Designing a helical minibinder against an Acinetobacter KOW domain protein

A site built from strands and loops poses a mixed chemical problem: a binder must cover nonpolar surface while replacing the water that solvates exposed backbone and polar side chains. Here the target was a KOW domain-containing protein from Acinetobacter, possibly a single domain of it, and the binder was a 79-residue helical miniprotein.

Target sequence: MRVEIEGLQQGSIEVELQSIPRIGETVKVMYGADAEVKGEVTEVNHYINQHANEHKVILTIRPLFSCE

Starting binder: SESQASVLGFIELANVMDEVAEELGAKEAKKAIKKVQKKARKVLKRLKKGEGEEAVKDVKRELRKAKRKLKKAIKEKES

The predicted pose of the binder on its target:
């Protein structure tokens, strides 16, 4: 399932997910091999075109800094 | 490119760290974070030209240093 993640200062990204994270859950986004950005899901938008049998999901996150 | 993706992630993380440092008034950490942001943006431009692969490790190292300074500042505020 193609999911678009918004809320990053440098723009949105598209990822392939087997399930859709829910509001309040934490996600970790890996940028290449060496970078990880953590965020809290604040919004989940489903765009459904029944006539085209299409489903698009846009996930909004708020980036977090983990002290640990 | 994998290196470009890594440097984009370093910039995104540094941006989050800058917000935390601003809230804490952690001047030393903020200076280190700004240095990382500037260096990472320069390296990203070089990578787009097919150069600078060797400098990615330097950005990662500087980010790690800035992260340690910020963690120290957070712990000092919590004491």
């Amino acid at each position: 399932m193609r999911v678009e993640i918004e809320g990053l200062q440098q723009g949105s990204i598209e990822v392939e997910l087997q399930s859709i994270p829910r509001i309040g859950e934490t996600v970790k986004v890996m940028y290449g091999a060496d970078a990880e950005v953590k965020g809290e899901v604040t919004e989940v938008n489903h765009y459904i075109n029944q006539h085209a049998n299409e489903h698009k999901v846009i996930l909004t996150i708020r980036p977090l800094f983990s002290c640990e | 490119s994998e290196s470009q993706a890594s440097v984009l992630g370093f910039i995104e993380l540094a941006n989050v760290m800058d917000e935390v440092a601003e809230e804490l008034g952690a001047k030393e950490a903020k200076k280190a974070i700004k240095k990382v942001q500037k260096k990472a943006r320069k390296v990203l431009k070089r990578l787009k030209k097919g150069e600078g692969e060797e400098a990615v490790k330097d950005v990662k190292r500087e980010l790690r240093k800035a992260k340690r300074k910020l963690k120290k500042a957070i712990k000092e505020k919590e004491s």

All structures were predicted, and every effect on binding was a computational judgment of the modelled interface, not a measurement. Each round made substitutions in the parent sequence, meaning the best design up to that point. The starting binder had no reliable placement on the target.

Round 1. E2S, L8K and G9A, all in binder helix 1, were together predicted to impair binding. Neither version docked convincingly, so contacts could not explain the difference, and the parent sequence stayed.

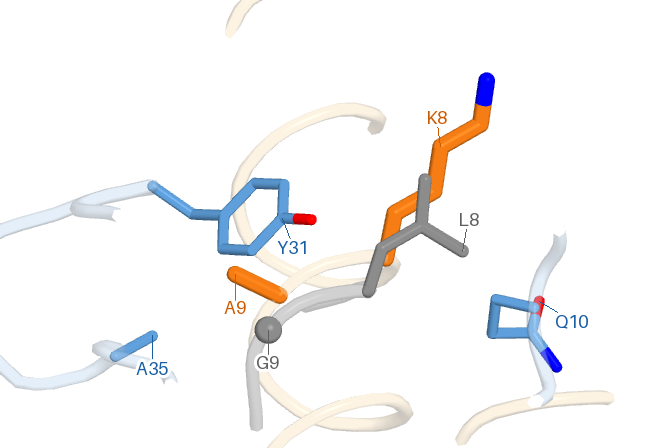
Binder G9A and L8K near target Q10, Y31 and A35, with old side chains gray, new ones orange and target residues blue. These views use one predicted model apiece and draw its polar contacts as dashes; the text goes by what most predictions agree on, which may be fewer bonds.

Round 2. E2Q, G9Q and M17L underperformed in silico and were dropped. These helix 1 substitutions removed a charge, enlarged a glycine and exchanged one hydrophobic residue for another, but the binding mode remained undefined.

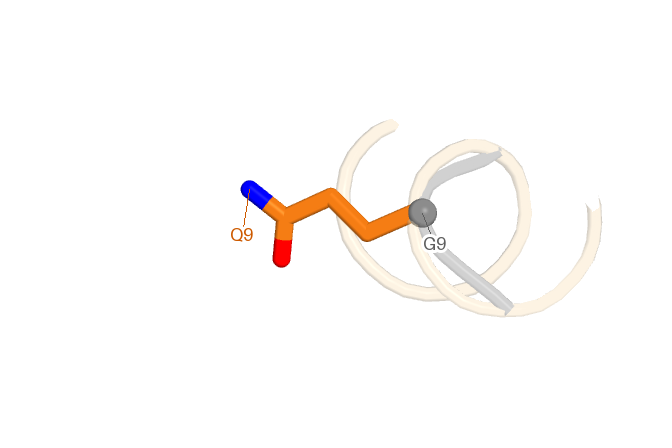
Binder G9Q, with the old binder laid onto the new pose and no target residue close enough to draw.

Round 3. E2R and L13I were predicted to improve binding, and both entered the parent sequence. Helix 1 now found a position, with R2 brushing target G32 and I13 grazing target E36 and V37. Such light contacts did not explain the gain, and neither substitution was tested alone.

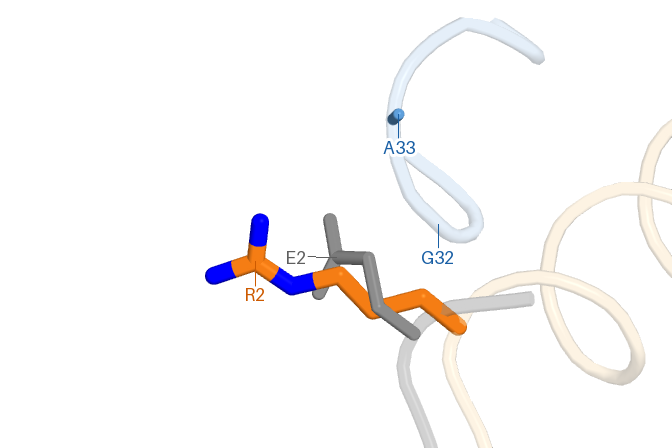
Binder E2R beside target G32 and A33.

Round 4. N15D left predicted binding about the same and was not kept. Binder N15 had rested against target Q9 and hydrogen-bonded to it, whereas aspartate only skimmed target Q9 and Q10. That hydrogen bond apparently added little.

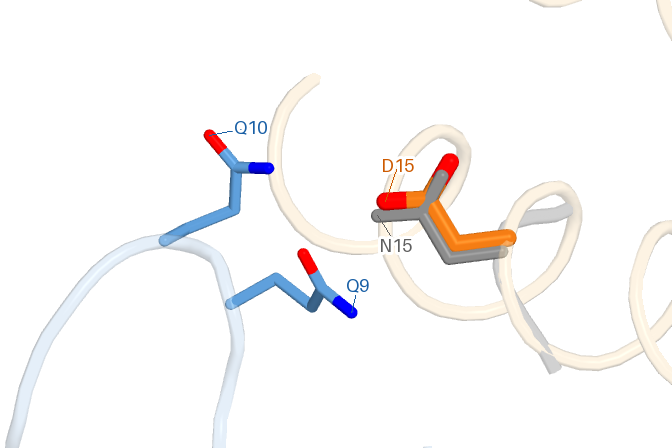
Binder N15D beside target Q9 and Q10.

Round 5. E12N with N15D was predicted to weaken binding, and the pair was discarded. Binder E12 had lain against target L8, Q9, Q10 and V37 and hydrogen-bonded to the backbone of both glutamines; the variant could not be placed reliably. Since N15D alone was neutral, shortening and neutralizing residue 12 seemed responsible in this background.

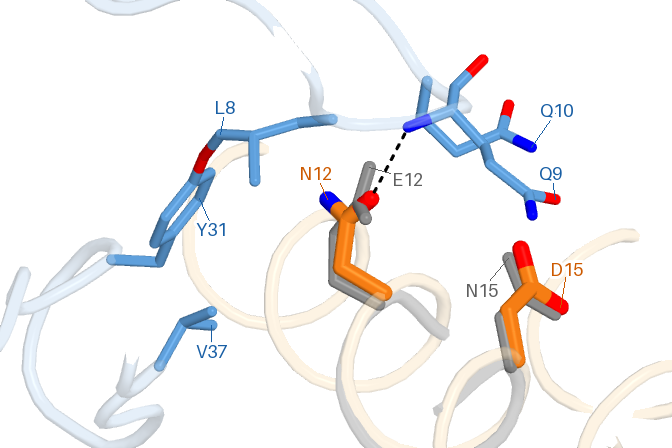
Binder E12N and N15D among target L8, Q9, Q10, Y31 and V37.

Round 6. S6T, F10Y and N15D outperformed the parent sequence in silico, and all were carried forward. Binder T6 kept serine's hydrogen bond to the target A33 backbone but lost the one to target D34. Binder Y10 lay against target A35, as phenylalanine had, and added a hydrogen bond to D34. Binder D15 touched target Q9 without the former hydrogen bond, and binder E12 lost target V37. Tyrosine's hydroxyl plausibly suited the target carboxylate, though its share was not isolated.

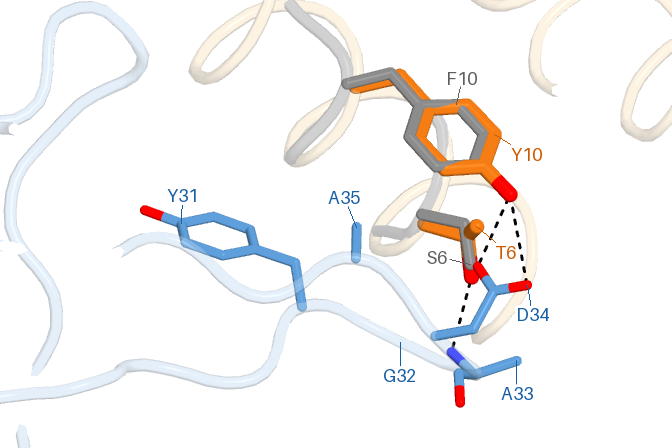
Binder S6T and F10Y along target residues Y31 to A35.

Round 7. T6M and K71W were predicted to impair binding severely and were rejected. Binder T6 had bonded to the target A33 backbone, and K71 in helix 3 had leaned on target F65 and C67. No dependable arrangement remained, perhaps because methionine lacks a hydroxyl or because tryptophan was too bulky.

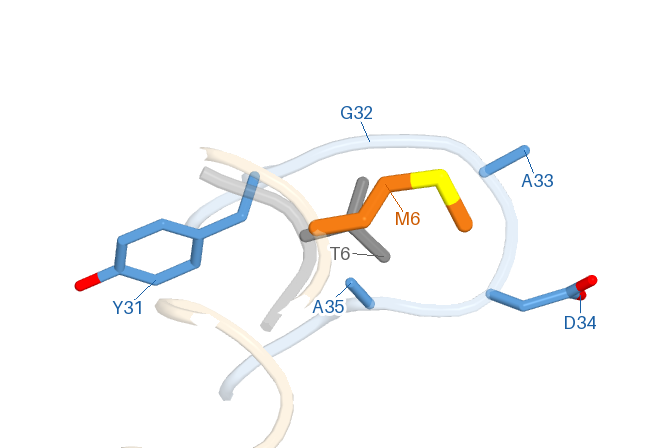
Binder T6M beside target residues Y31 to A35.

Round 8. A55E made no appreciable difference in silico, so the parent sequence stood. Neither residue at this helix 3 position touched the target consistently, which probably explained why the added charge was tolerated.

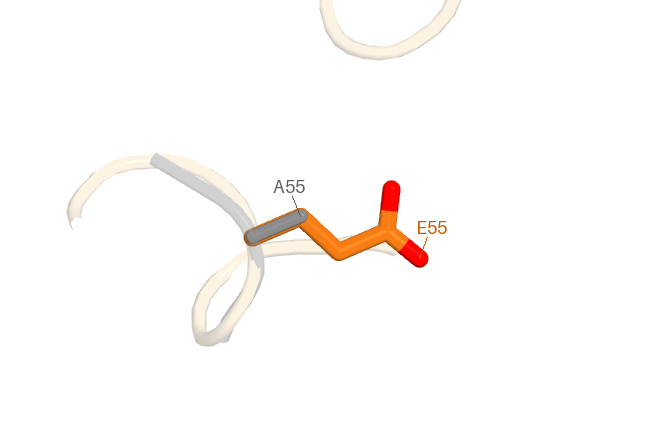
Binder A55E, with no target residue near enough to draw.

Round 9. E12T with K60R underperformed badly in silico and was set aside. The defined complex disappeared, including binder E12's bonds to the target Q9 and Q10 backbone and the salt bridge from K60 in helix 3 to target D34. Threonine may have been too short, or arginine's broader charged group may have fitted poorly.

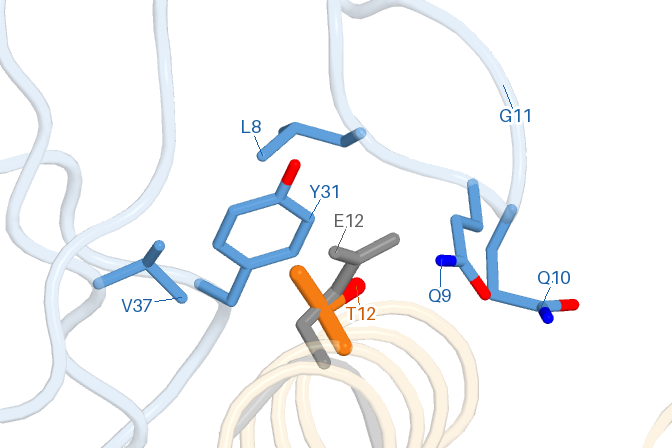
Binder E12T near target L8, Q9, Q10, Y31 and V37.

Round 10. E12N and Q37R were predicted to strengthen binding, and both were adopted. Binder N12 retained glutamate's contacts with target L8 and Q10, including the Q10 backbone hydrogen bond, but released target Q9. That glutamine gained a hydrogen bond from binder E19 and a faint contact with R37 in helix 2, where binder Q37 had made no lasting contact. The contrast with round 5 suggested that asparagine's value depended on its surroundings, possibly on other residues engaging Q9.

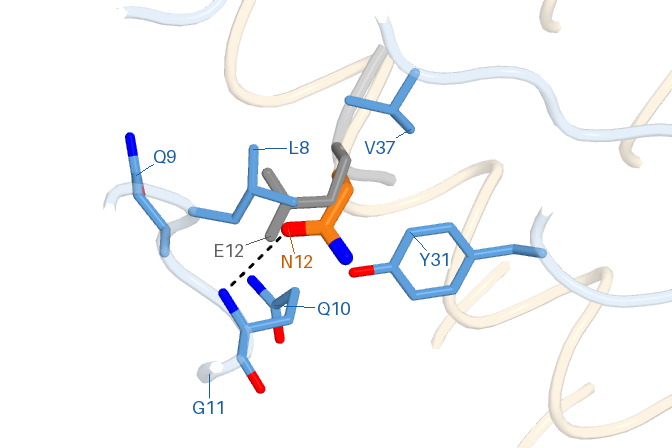
Binder E12N near target L8, Q9, Q10, Y31 and V37.

Round 11. A5L alone was predicted to improve binding and joined the parent sequence. Alanine in helix 1 had scarcely reached target Y31 and G32, while leucine settled against both. An aromatic ring beside a glycine offers accessible surface, which the larger nonpolar side chain probably covered better.

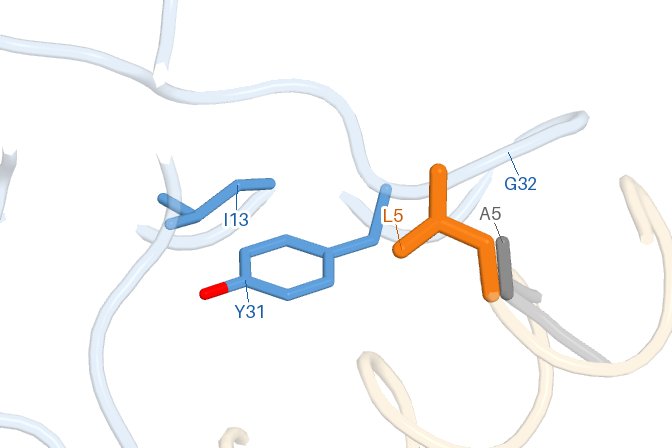
Binder A5L near target I13, Y31 and G32.

Round 12. With L8V, predicted binding was essentially unchanged, and leucine stayed. Binder L8 had contacted target Q10 and Y31, whereas the shorter valine reached only Y31. The Q10 contact from this position therefore seemed dispensable.

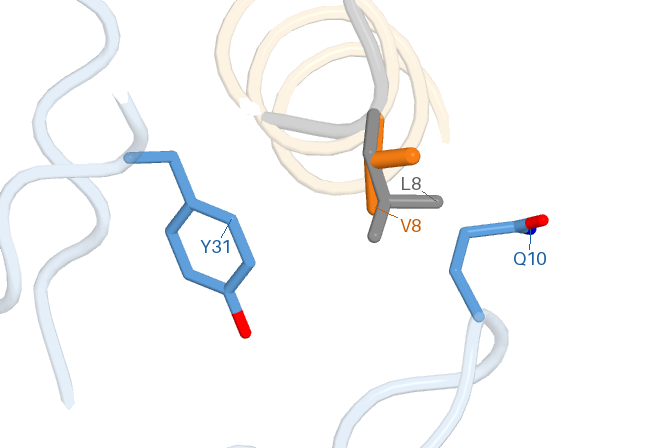
Binder L8V beside target Q10 and Y31.

Round 13. R41P was predicted to weaken binding greatly and was not retained. Binder R41 had only grazed target Q10, and proline made no persistent contact, a loss too small to explain the result. Proline lacks a backbone amide hydrogen and probably disturbed helix 2.

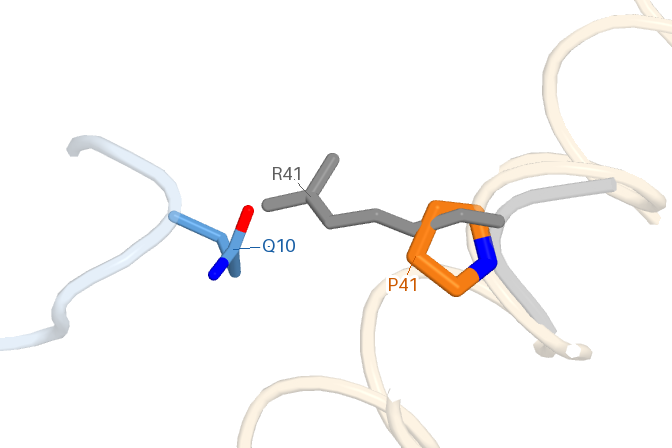
Binder R41P near target Q10.

Round 14. G9S and Y10F strongly underperformed in silico, leaving the parent sequence unchanged. Binder G9 had sat just within reach of target Y31, A35 and V37, and binder Y10 had hydrogen-bonded to target D34; the variant had no trustworthy placement. Phenylalanine could not make that bond, but it had allowed docking after round 3, so crowding by serine was also a plausible cause.

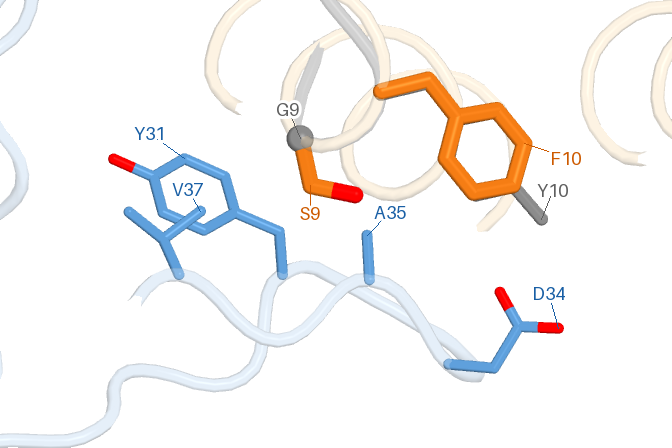
Binder Y10F and G9S near target Y31, D34, A35 and V37, with the variant laid onto the earlier design's pose.

Round 15. R2I, L5Q and G9V were predicted to impair binding sharply, and none was kept. Binder R2 had covered target G32 and A33, and binder L5 target Y31 and G32, but docking now became uncertain. Losing arginine, making position 5 polar or filling the space at glycine could each have contributed.

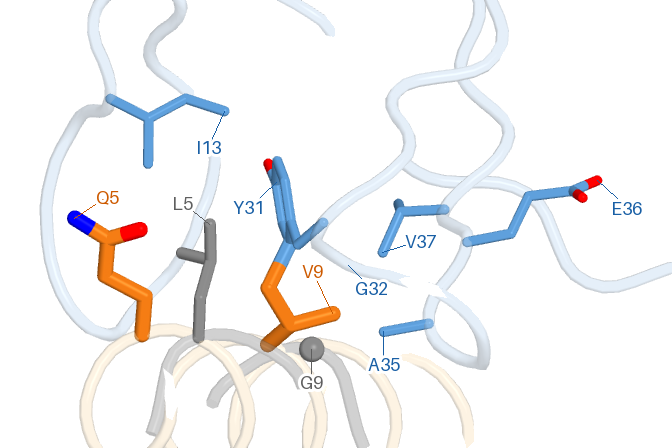
Binder G9V and L5Q among target I13, Y31, G32, A35, E36 and V37.

Round 16. For T6Y with K60M, binding was predicted to weaken drastically, and both were dropped. No credible complex formed. Methionine could not replace binder K60's salt bridge to target D34, and tyrosine was probably too long to reproduce binder T6's bond to the target A33 backbone. Their separate costs remained unknown.

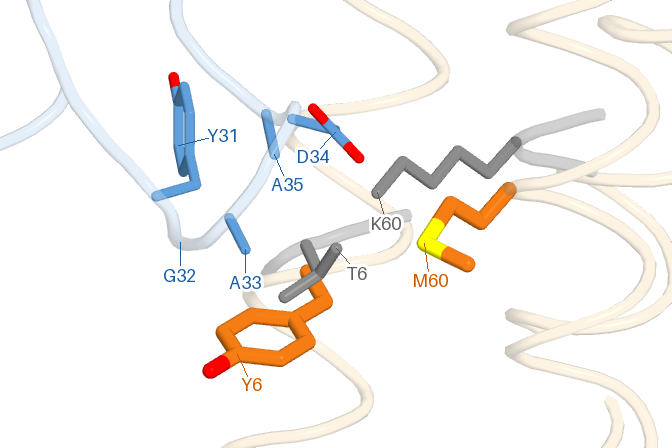
Binder T6Y and K60M around target residues Y31 to A35.

Round 17. L5H and N12S underperformed by a wide margin in silico and were discarded. The binder lost its settled position. Histidine may have covered target Y31 and G32 less well than leucine, and serine may have fallen short of the target Q10 backbone that asparagine had reached.

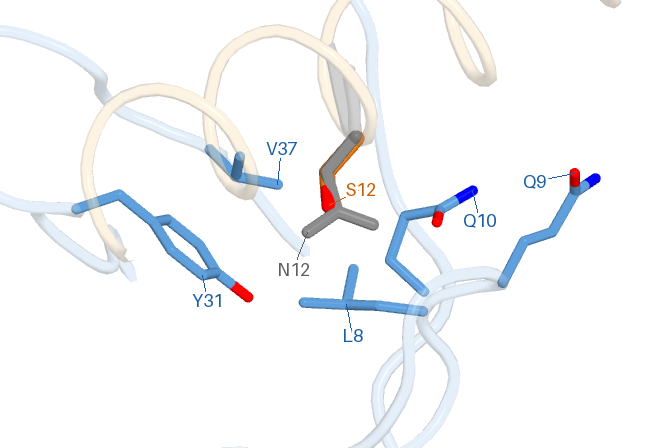
Binder N12S near target L8, Q9, Q10, Y31 and V37.

Round 18. I13F by itself was predicted to impair binding heavily, so isoleucine remained. Binder I13 had nestled against target A35, while the variant could not be docked with confidence. The rigid aromatic ring probably exceeded the available space.

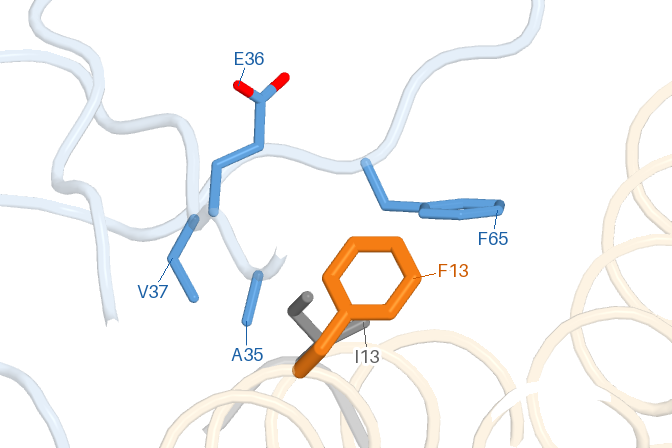
Binder I13F near target A35, E36, V37 and F65.

The best design was the one from round 11, carrying E2R, A5L, S6T, F10Y, E12N, L13I, N15D and Q37R. It far outperformed the starting binder in silico, and its interface was predicted with confidence.

Final binder: SRSQLTVLGYINIADVMDEVAEELGAKEAKKAIKKVRKKARKVLKRLKKGEGEEAVKDVKRELRKAKRKLKKAIKEKES

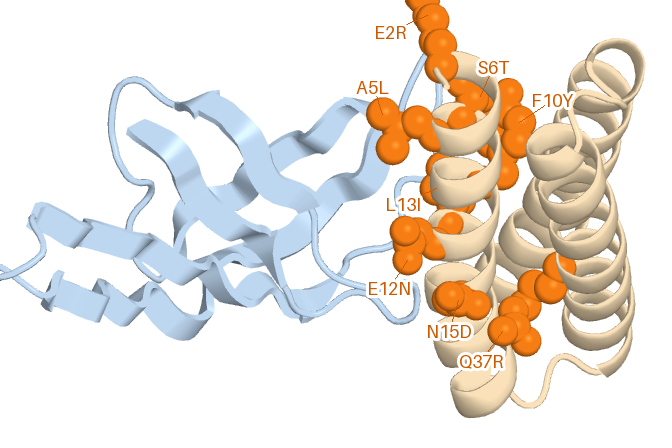
The final complex, with the target pale blue, the binder pale orange and side chains that differ from the start as orange spheres.

The predictions favored a binder whose helix 1 carried most of the interface. Along target Y31 to A35, they favored arginine at binder position 2, a nonpolar leucine at 5, a small hydroxyl residue at 6, tyrosine at 10 and isoleucine at 13, with K60 from helix 3 pairing with target D34. Of these, only positions 5 and 13 were tested singly.

At the target's L8 to Q10 loop, the favored design offered polar partners: binder N12, adopted together with R37, plus D15 and E19. Binder L8 and I11 added packing against target Q10, although valine served about as well at position 8. Nonpolar binder V16, M17, L70 and I74 gathered around target F65, and binder K71 bonded to the target C67 backbone, though none of this last group was probed alone.

The predictions argued most directly against phenylalanine at binder position 13 and proline at 41. They also disfavored every combination that enlarged binder G9, put a large residue at 6, a polar one at 5, or serine or threonine at 12, or replaced K60 or K71, although each of those changes came with other substitutions.